Mutations in a minibinder directed at an HxlR-type helix-turn-helix protein

The surface covered by the binder combined helices, strands and a proline-containing loop of the target, an HTH hxlR-type domain-containing protein from Actinomycetes. It presented long, mostly basic side chains alongside tyrosines and small nonpolar residues. All structures and binding effects described here came from computation, and none was measured.

Target sequence: MTHRTVGGGPGLPAGDPRALVDAPSPDCPVEIALAALRGRWTTLVVRELLGGERGYGELRAALPKLSDKVLSERLAQLAGAGVVVRERRPGWPPTVRYALTPRGRELGPVLQALWDWGAAAD

Starting binder sequence (86 residues): SRELVEIAEEMEDIVTEILRGEGSEDAKGELLGFASVLIERLAEAGEEEALRVAREIKRRLQGKLSREQFREIREEIRRLKRRFEQ

Structure prediction before any mutation:
Amino acid sequence: MTHRTVGGGPGLPAGDPRALVDAPSPDCPVEIALAALRGRWTTLVVRELLGGERGYGELRAALPKLSDKVLSERLAQLAGAGVVVRERRPGWPPTVRYALTPRGRELGPVLQALWDWGAAAD
Amino acid sequence: SRELVEIAEEMEDIVTEILRGEGSEDAKGELLGFASVLIERLAEAGEEEALRVAREIKRRLQGKLSREQFREIREEIRRLKRRFEQ
């Protein structure tokens, strides 16, 4: 079931389908976005990939306090959400790159808005 | 479960790349990362036999491995994947 807005909900445009939402749902677009970004480090991984495709080791070097387990976990989460893809590139030495999908690149403005909102609170 | 199958598929792909001589210099660290996720998920699921196998795979990956040992690990991953698909 898609979320619907009846119009007149505080902070929502008229006709926005979100005004009909009265309970969490895993199919809700907001819930889907939050699930994709859940967990510490996830937004930092996306931020690195917004700067271009990265090999696994390059991601580790950019986030040196991030363990292999947590990095792989976040990459699996982002891949399952359609945000990241693992691509094998031909050549020598062989390389594998993690890159944002077109859907994943749309998170750039979302992360900027989150940052702006959080920065204003301080 | 679908998440377990996806992790096993990723691990299988990485090992296959290593066996083809196409593994990146980071492939072993990447494989260890996914193995660690798999172990955590199996522990959460209470899958004790699969957990023992996954822990042994991780232990072997932490050492120096021959080509034949990578083939053995890939076959173990394939057996886990088939188990998860049921």

In the starting model, the binder's first helix and the following loop faced the target's strands, while its second helix lay against target Lys69, Ser72 and Glu73. Each trial was made from, and compared with, the best design up to that point, called the parent sequence.

In trial 1, R41N was computed to be unfavorable. Arg41, in the binder's second helix, had formed a salt bridge with target Glu73. Asparagine is shorter and uncharged, so it probably could not replace that pairing, although the variant could not be placed reliably enough to tell.

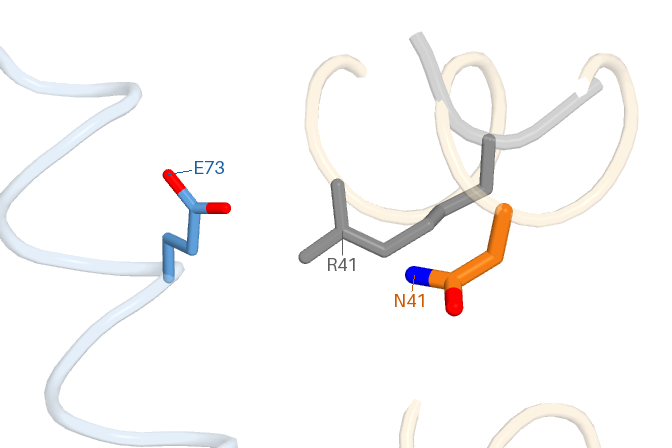
R41N near target Glu73, with the old side chain in gray, the new one in orange and target residues in blue. These views use one predicted model apiece and draw its polar contacts as dashes; some don't hold up in repeat predictions, and the text doesn't count them.

E6L, in trial 2, was predicted to improve binding and entered the parent sequence. Glu6, in the binder's first helix, had made no consistent contact, whereas leucine packed against target Ala76 and Ala79. Alanines offer a charged group no partner, but their methyl groups make a plausible resting place for a hydrophobic side chain.

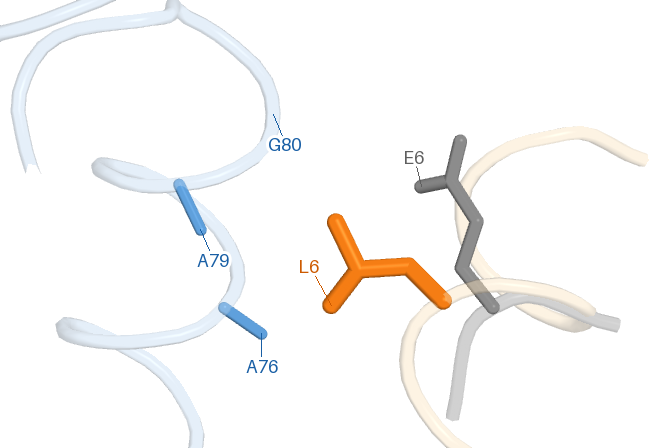
E6L beside target Ala76, Ala79 and Gly80.

Trial 3, V37A, underperformed in silico. From the binder's second helix, Val37 had rested against target Lys69, Ser72 and Glu73, while alanine only grazed Ala76. Binder Leu6, Asp26 and Glu40 also lost packing, and although Phe34 gained contact with Ala76, Arg41 came near the like-charged target Arg38. Valine's bulk apparently helped to seat the helix.

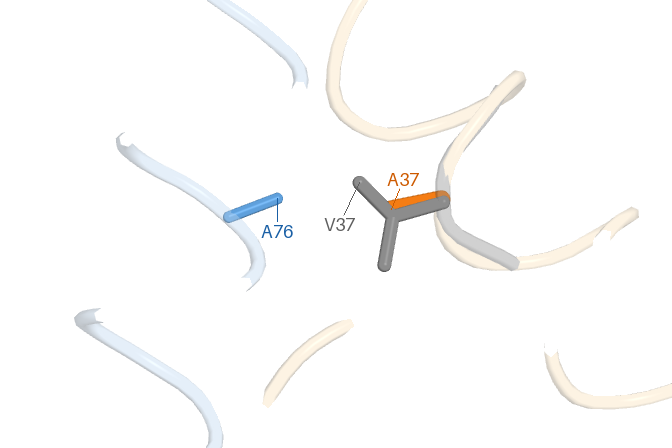
V37A and target Ala76, with the old binder laid onto the new pose.

Trial 4 combined T16S/E22Y, which outperformed the parent sequence in silico and was carried forward. Binder position 16, in the first helix, made no lasting contact as either residue. In the loop, Glu22 had no stable partner in this parent, but tyrosine hydrogen-bonded to target Arg88 and packed against Pro94, and binder Glu17 gained contact with target Val96. Aromatic rings pack well on proline, making Tyr22 the likelier contributor, though neither mutation was tested alone.

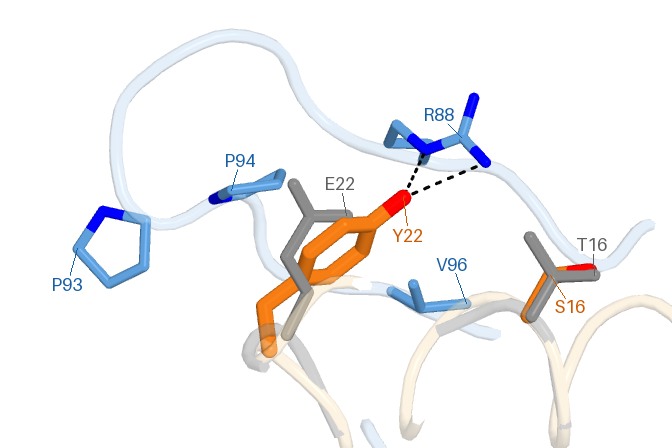
T16S/E22Y with target Arg88, Pro93, Pro94 and Val96.

R20Y/S36Y, in trial 5, was predicted to impair binding severely. Binder Arg20, in the first helix, had sat near the like-charged target Arg88, and its replacement found no steady partner. Tyr36, in the second helix, packed on target Lys69 as serine had. Binder Ile14 and Asp26 gained contacts, but the Tyr22 hydrogen bond and the packing of Glu17 on target Val96 disappeared. The added bulk may have disturbed the fit, though the effect could not be assigned to either tyrosine.

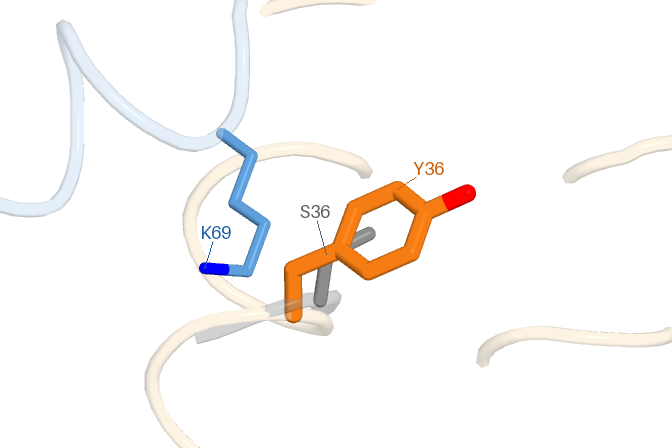
S36Y beside target Lys69.

In trial 6, G29E was computed to be favorable and was retained. Gly29, in the binder's second helix, had only brushed target Tyr56 and Asp68. Glutamate packed against target Arg60, which also gained a salt bridge with binder Asp26. An acidic side chain plausibly suited this basic neighbor, and glutamate also favors a helix more than glycine does.

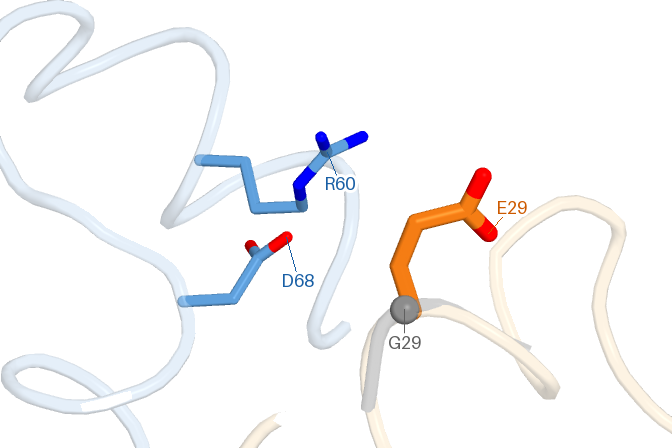
G29E with target Arg60 and Asp68.

R41H underperformed by a wide margin in silico in trial 7. Binder Arg41 had paired with target Glu73 despite lying near the positive Lys69, whereas histidine, shorter and largely neutral, held no steady contact. The binder shifted, bringing its Glu3, Leu6 and Ile7 onto target Gly80 and drawing Leu6 off Ala76 and Ala79. As with asparagine, the result suggested that arginine's reach and charge helped fix the pose.

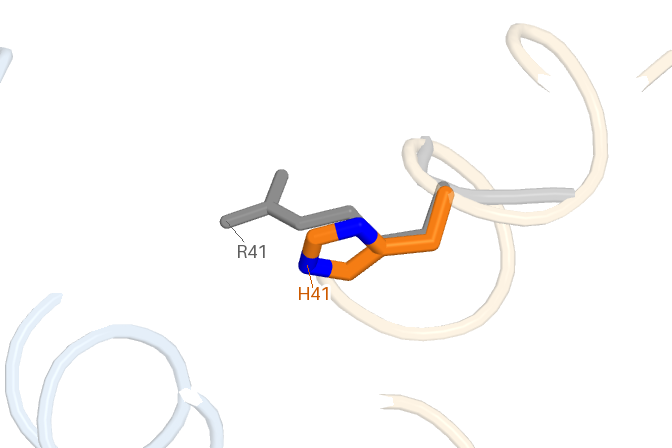
R41H, with the old binder laid onto the new pose and no target residue near enough to be drawn.

Trial 8 introduced E17D, which was predicted to impair binding. Glu17, in the binder's first helix, had formed a salt bridge with target Arg86 and packed on Val96. Aspartate kept both and added a bridge to Arg88, while binder Phe34 gained packing on target Ala76 and Glu10 lost it on Arg86. These contacts did not readily explain the outcome, though aspartate's weaker preference for helices may have contributed.

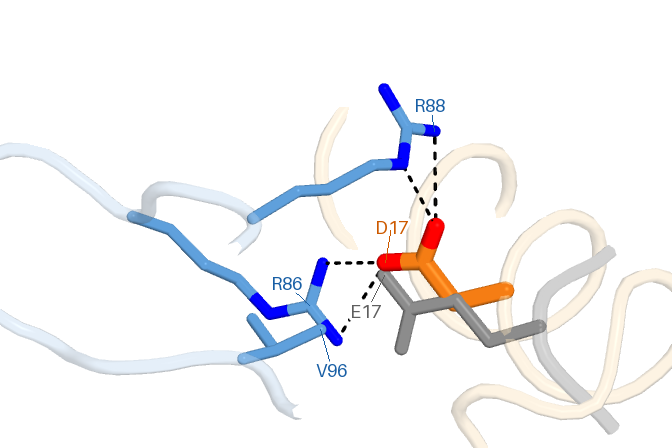
E17D with target Arg86, Arg88 and Val96.

D13A/E17D, in trial 9, was computed to be unfavorable. Binder position 13, in the first helix, only skimmed target Arg86 as either aspartate or alanine. Asp17 again bridged Arg86 and Arg88, packing on Arg88 as well as Val96, and binder Glu10 again lost its contact. Removing the nearby negative charge did not rescue the shorter side chain.

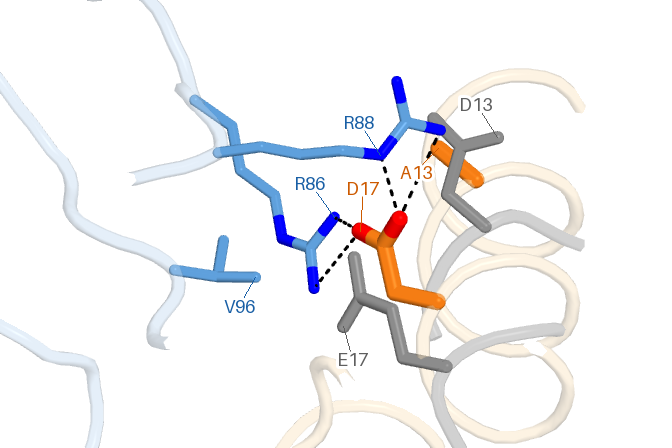
D13A/E17D with target Arg86, Arg88 and Val96.

In trial 10, E30R was predicted to impair binding greatly. Glu30, in the binder's second helix, had packed on target Tyr56 and Tyr98, hydrogen-bonded to Tyr98 and formed a salt bridge with Arg86. Arginine retained only the Tyr56 packing. The pose moved, with binder Arg2 hydrogen-bonding to the backbone of target Ala79 and Gly80, while Glu17 lost Arg86 and Val96. Reversing the charge probably turned attraction to Arg86 into repulsion.

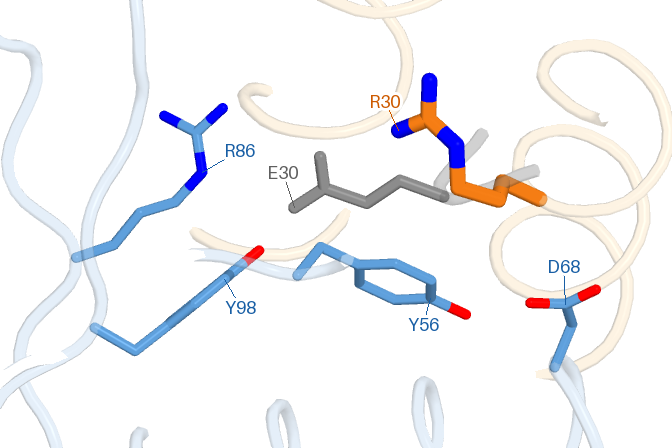
E30R with target Tyr56, Asp68, Arg86 and Tyr98.

D13A alone, in trial 11, was computed to be essentially neutral and was not adopted. Binder position 13 remained at the fringe of target Arg86 before and after. This pointed to E17D as the source of the decline in trial 9.

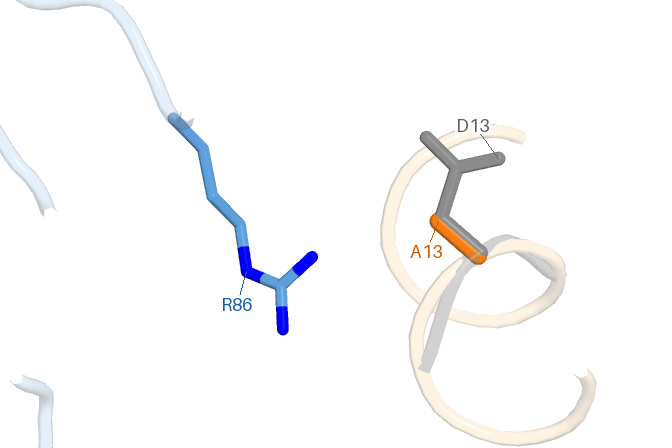
D13A near target Arg86.

Trial 12, I7M, was computed to be strongly unfavorable. Ile7, in the binder's first helix, had made only glancing contact with target Ala76, and methionine packed against it more fully. The contacts therefore did not account for the result. Isoleucine may have supported the binder's own helical packing in a way that the more flexible methionine could not.

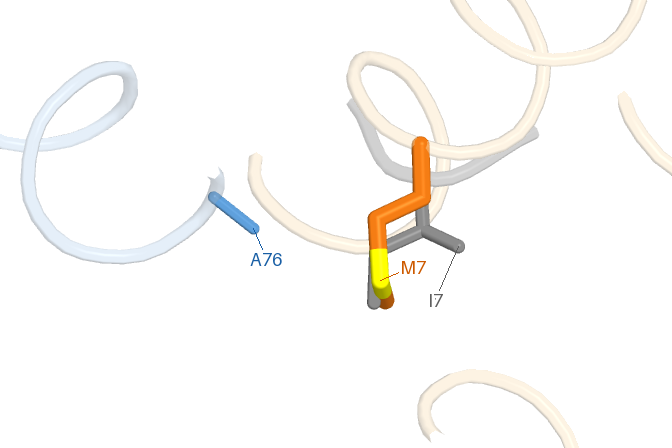
I7M beside target Ala76.

G33P, in trial 13, underperformed markedly in silico. Gly33, within the binder's second helix, had lain just within reach of target Tyr56, Asp68, Lys69 and Ser72. No dependable pose emerged for the variant. Proline lacks the amide hydrogen needed for helical hydrogen bonding, and it may have both bent the helix and crowded this close approach.

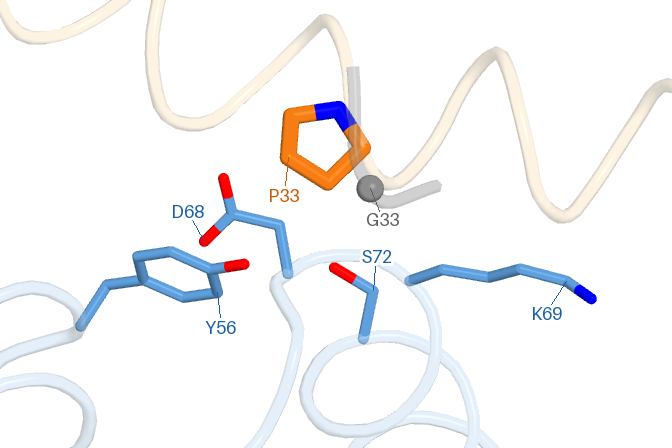
G33P with target Tyr56, Asp68, Lys69 and Ser72.

For E17Y/R41S in trial 14, the computed effect was highly unfavorable. The pair removed salt bridges from both binder helices, that of Glu17 to target Arg86 and that of Arg41 to target Glu73. Neither replacement carries a charge, which offered a likely explanation, but the variant's placement was uncertain and the two effects could not be separated.

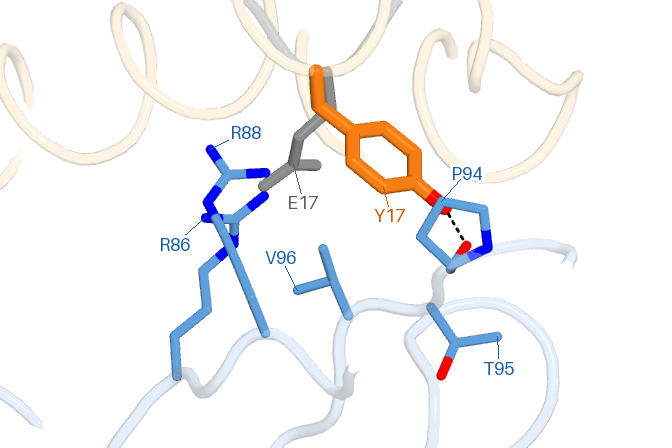
E17Y with target Arg86, Arg88, Pro94, Thr95 and Val96.

Trial 15 paired I14V/R41V and was predicted to impair binding sharply. Ile14, in the binder's first helix, had been marginally in contact with target Arg86, and valine at position 41 could not pair with target Glu73. The model gave no trustworthy pose. The outcome agreed with the other Arg41 replacements, although a cost from shortening Ile14 could not be excluded.

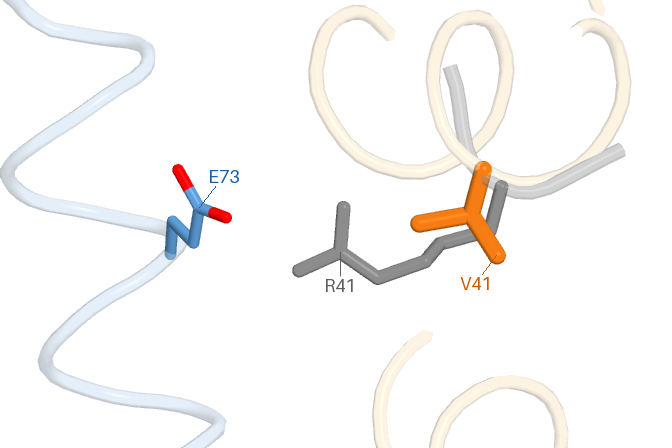
R41V near target Glu73.

E30I/V37D, in trial 16, heavily underperformed the parent sequence in silico. In the binder's second helix, isoleucine could not reproduce the polar bonds of Glu30 to target Arg86 and Tyr98, while aspartate put a negative charge where Val37 had packed beside target Glu73. Either could have been disruptive, and the variant's position on the target remained unresolved.

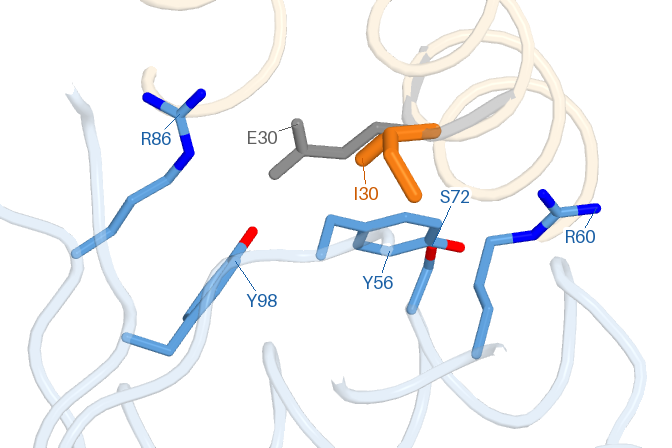
E30I with target Tyr56, Arg60, Ser72, Arg86 and Tyr98, the variant laid onto the earlier design's pose.

In trial 17, E10I/R20A was predicted to improve binding and was kept. In the binder's first helix, Glu10 had packed on target Arg86, whereas isoleucine lightly touched Arg86 and Tyr98. Ala20 made no steady contact but removed a positive charge near target Arg88. Relief of that repulsion, without the bulk of the tyrosine in trial 5, was a plausible benefit, although neither mutation was isolated.

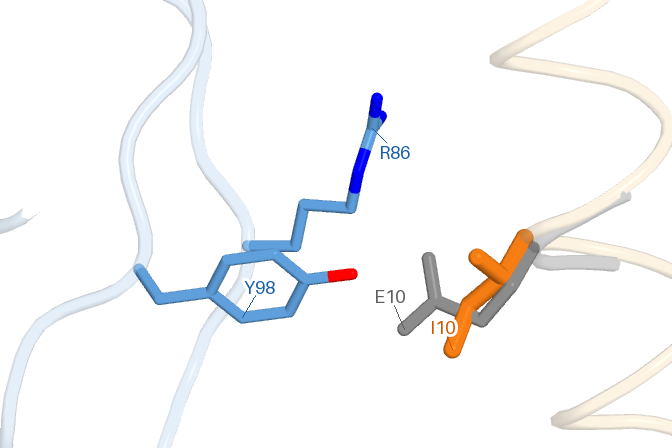
E10I with target Arg86 and Tyr98.

This design was the best overall, carrying E6L/E10I/T16S/R20A/E22Y/G29E. It far outperformed the starting binder in silico, and its interface was modelled with confidence.

Final binder sequence: SRELVLIAEIMEDIVSEILAGYGSEDAKEELLGFASVLIERLAEAGEEEALRVAREIKRRLQGKLSREQFREIREEIRRLKRRFEQ

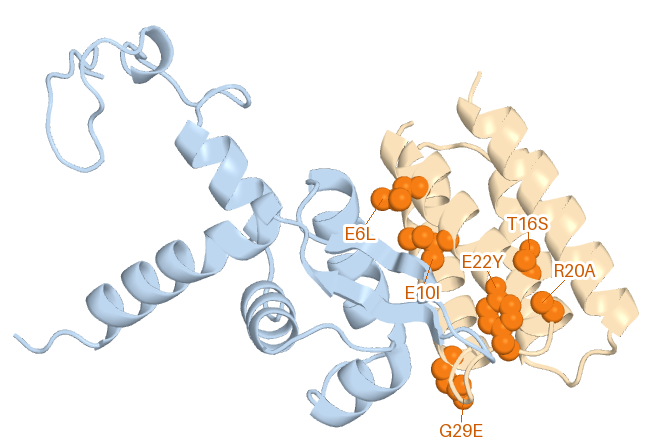
The final complex, with the target in pale blue, the binder in pale orange and side chains that differ from the start as orange spheres.

Overall, the predictions favored a binder that complemented the target's charges. Glutamates at binder positions 17 and 30 paired with target Arg86, with Glu30 also hydrogen-bonding to Tyr98. Binder Asp26 and Glu29 engaged target Arg60, Glu40 paired with Lys69, and the long, positive Arg41 reached Glu73. Between these charges, the models favored leucine at binder position 6 against target Ala76 and Ala79, and valine at position 37 against Lys69, Ser72 and Glu73, next to the contact of binder Phe34 with Ser72. Tyrosine at position 22 on target Pro94 and a small neutral residue at position 20 were also favored, though each only as part of a pair of mutations.

The predictions disfavored every replacement tried for binder Arg41, as well as reversing the charge of Glu30, shortening Glu17 or Val37, exchanging Ile7 for methionine and placing proline at position 33. Position 13 tolerated alanine. Additional contacts alone, as seen with Asp17 and Met7, did not ensure better predicted binding.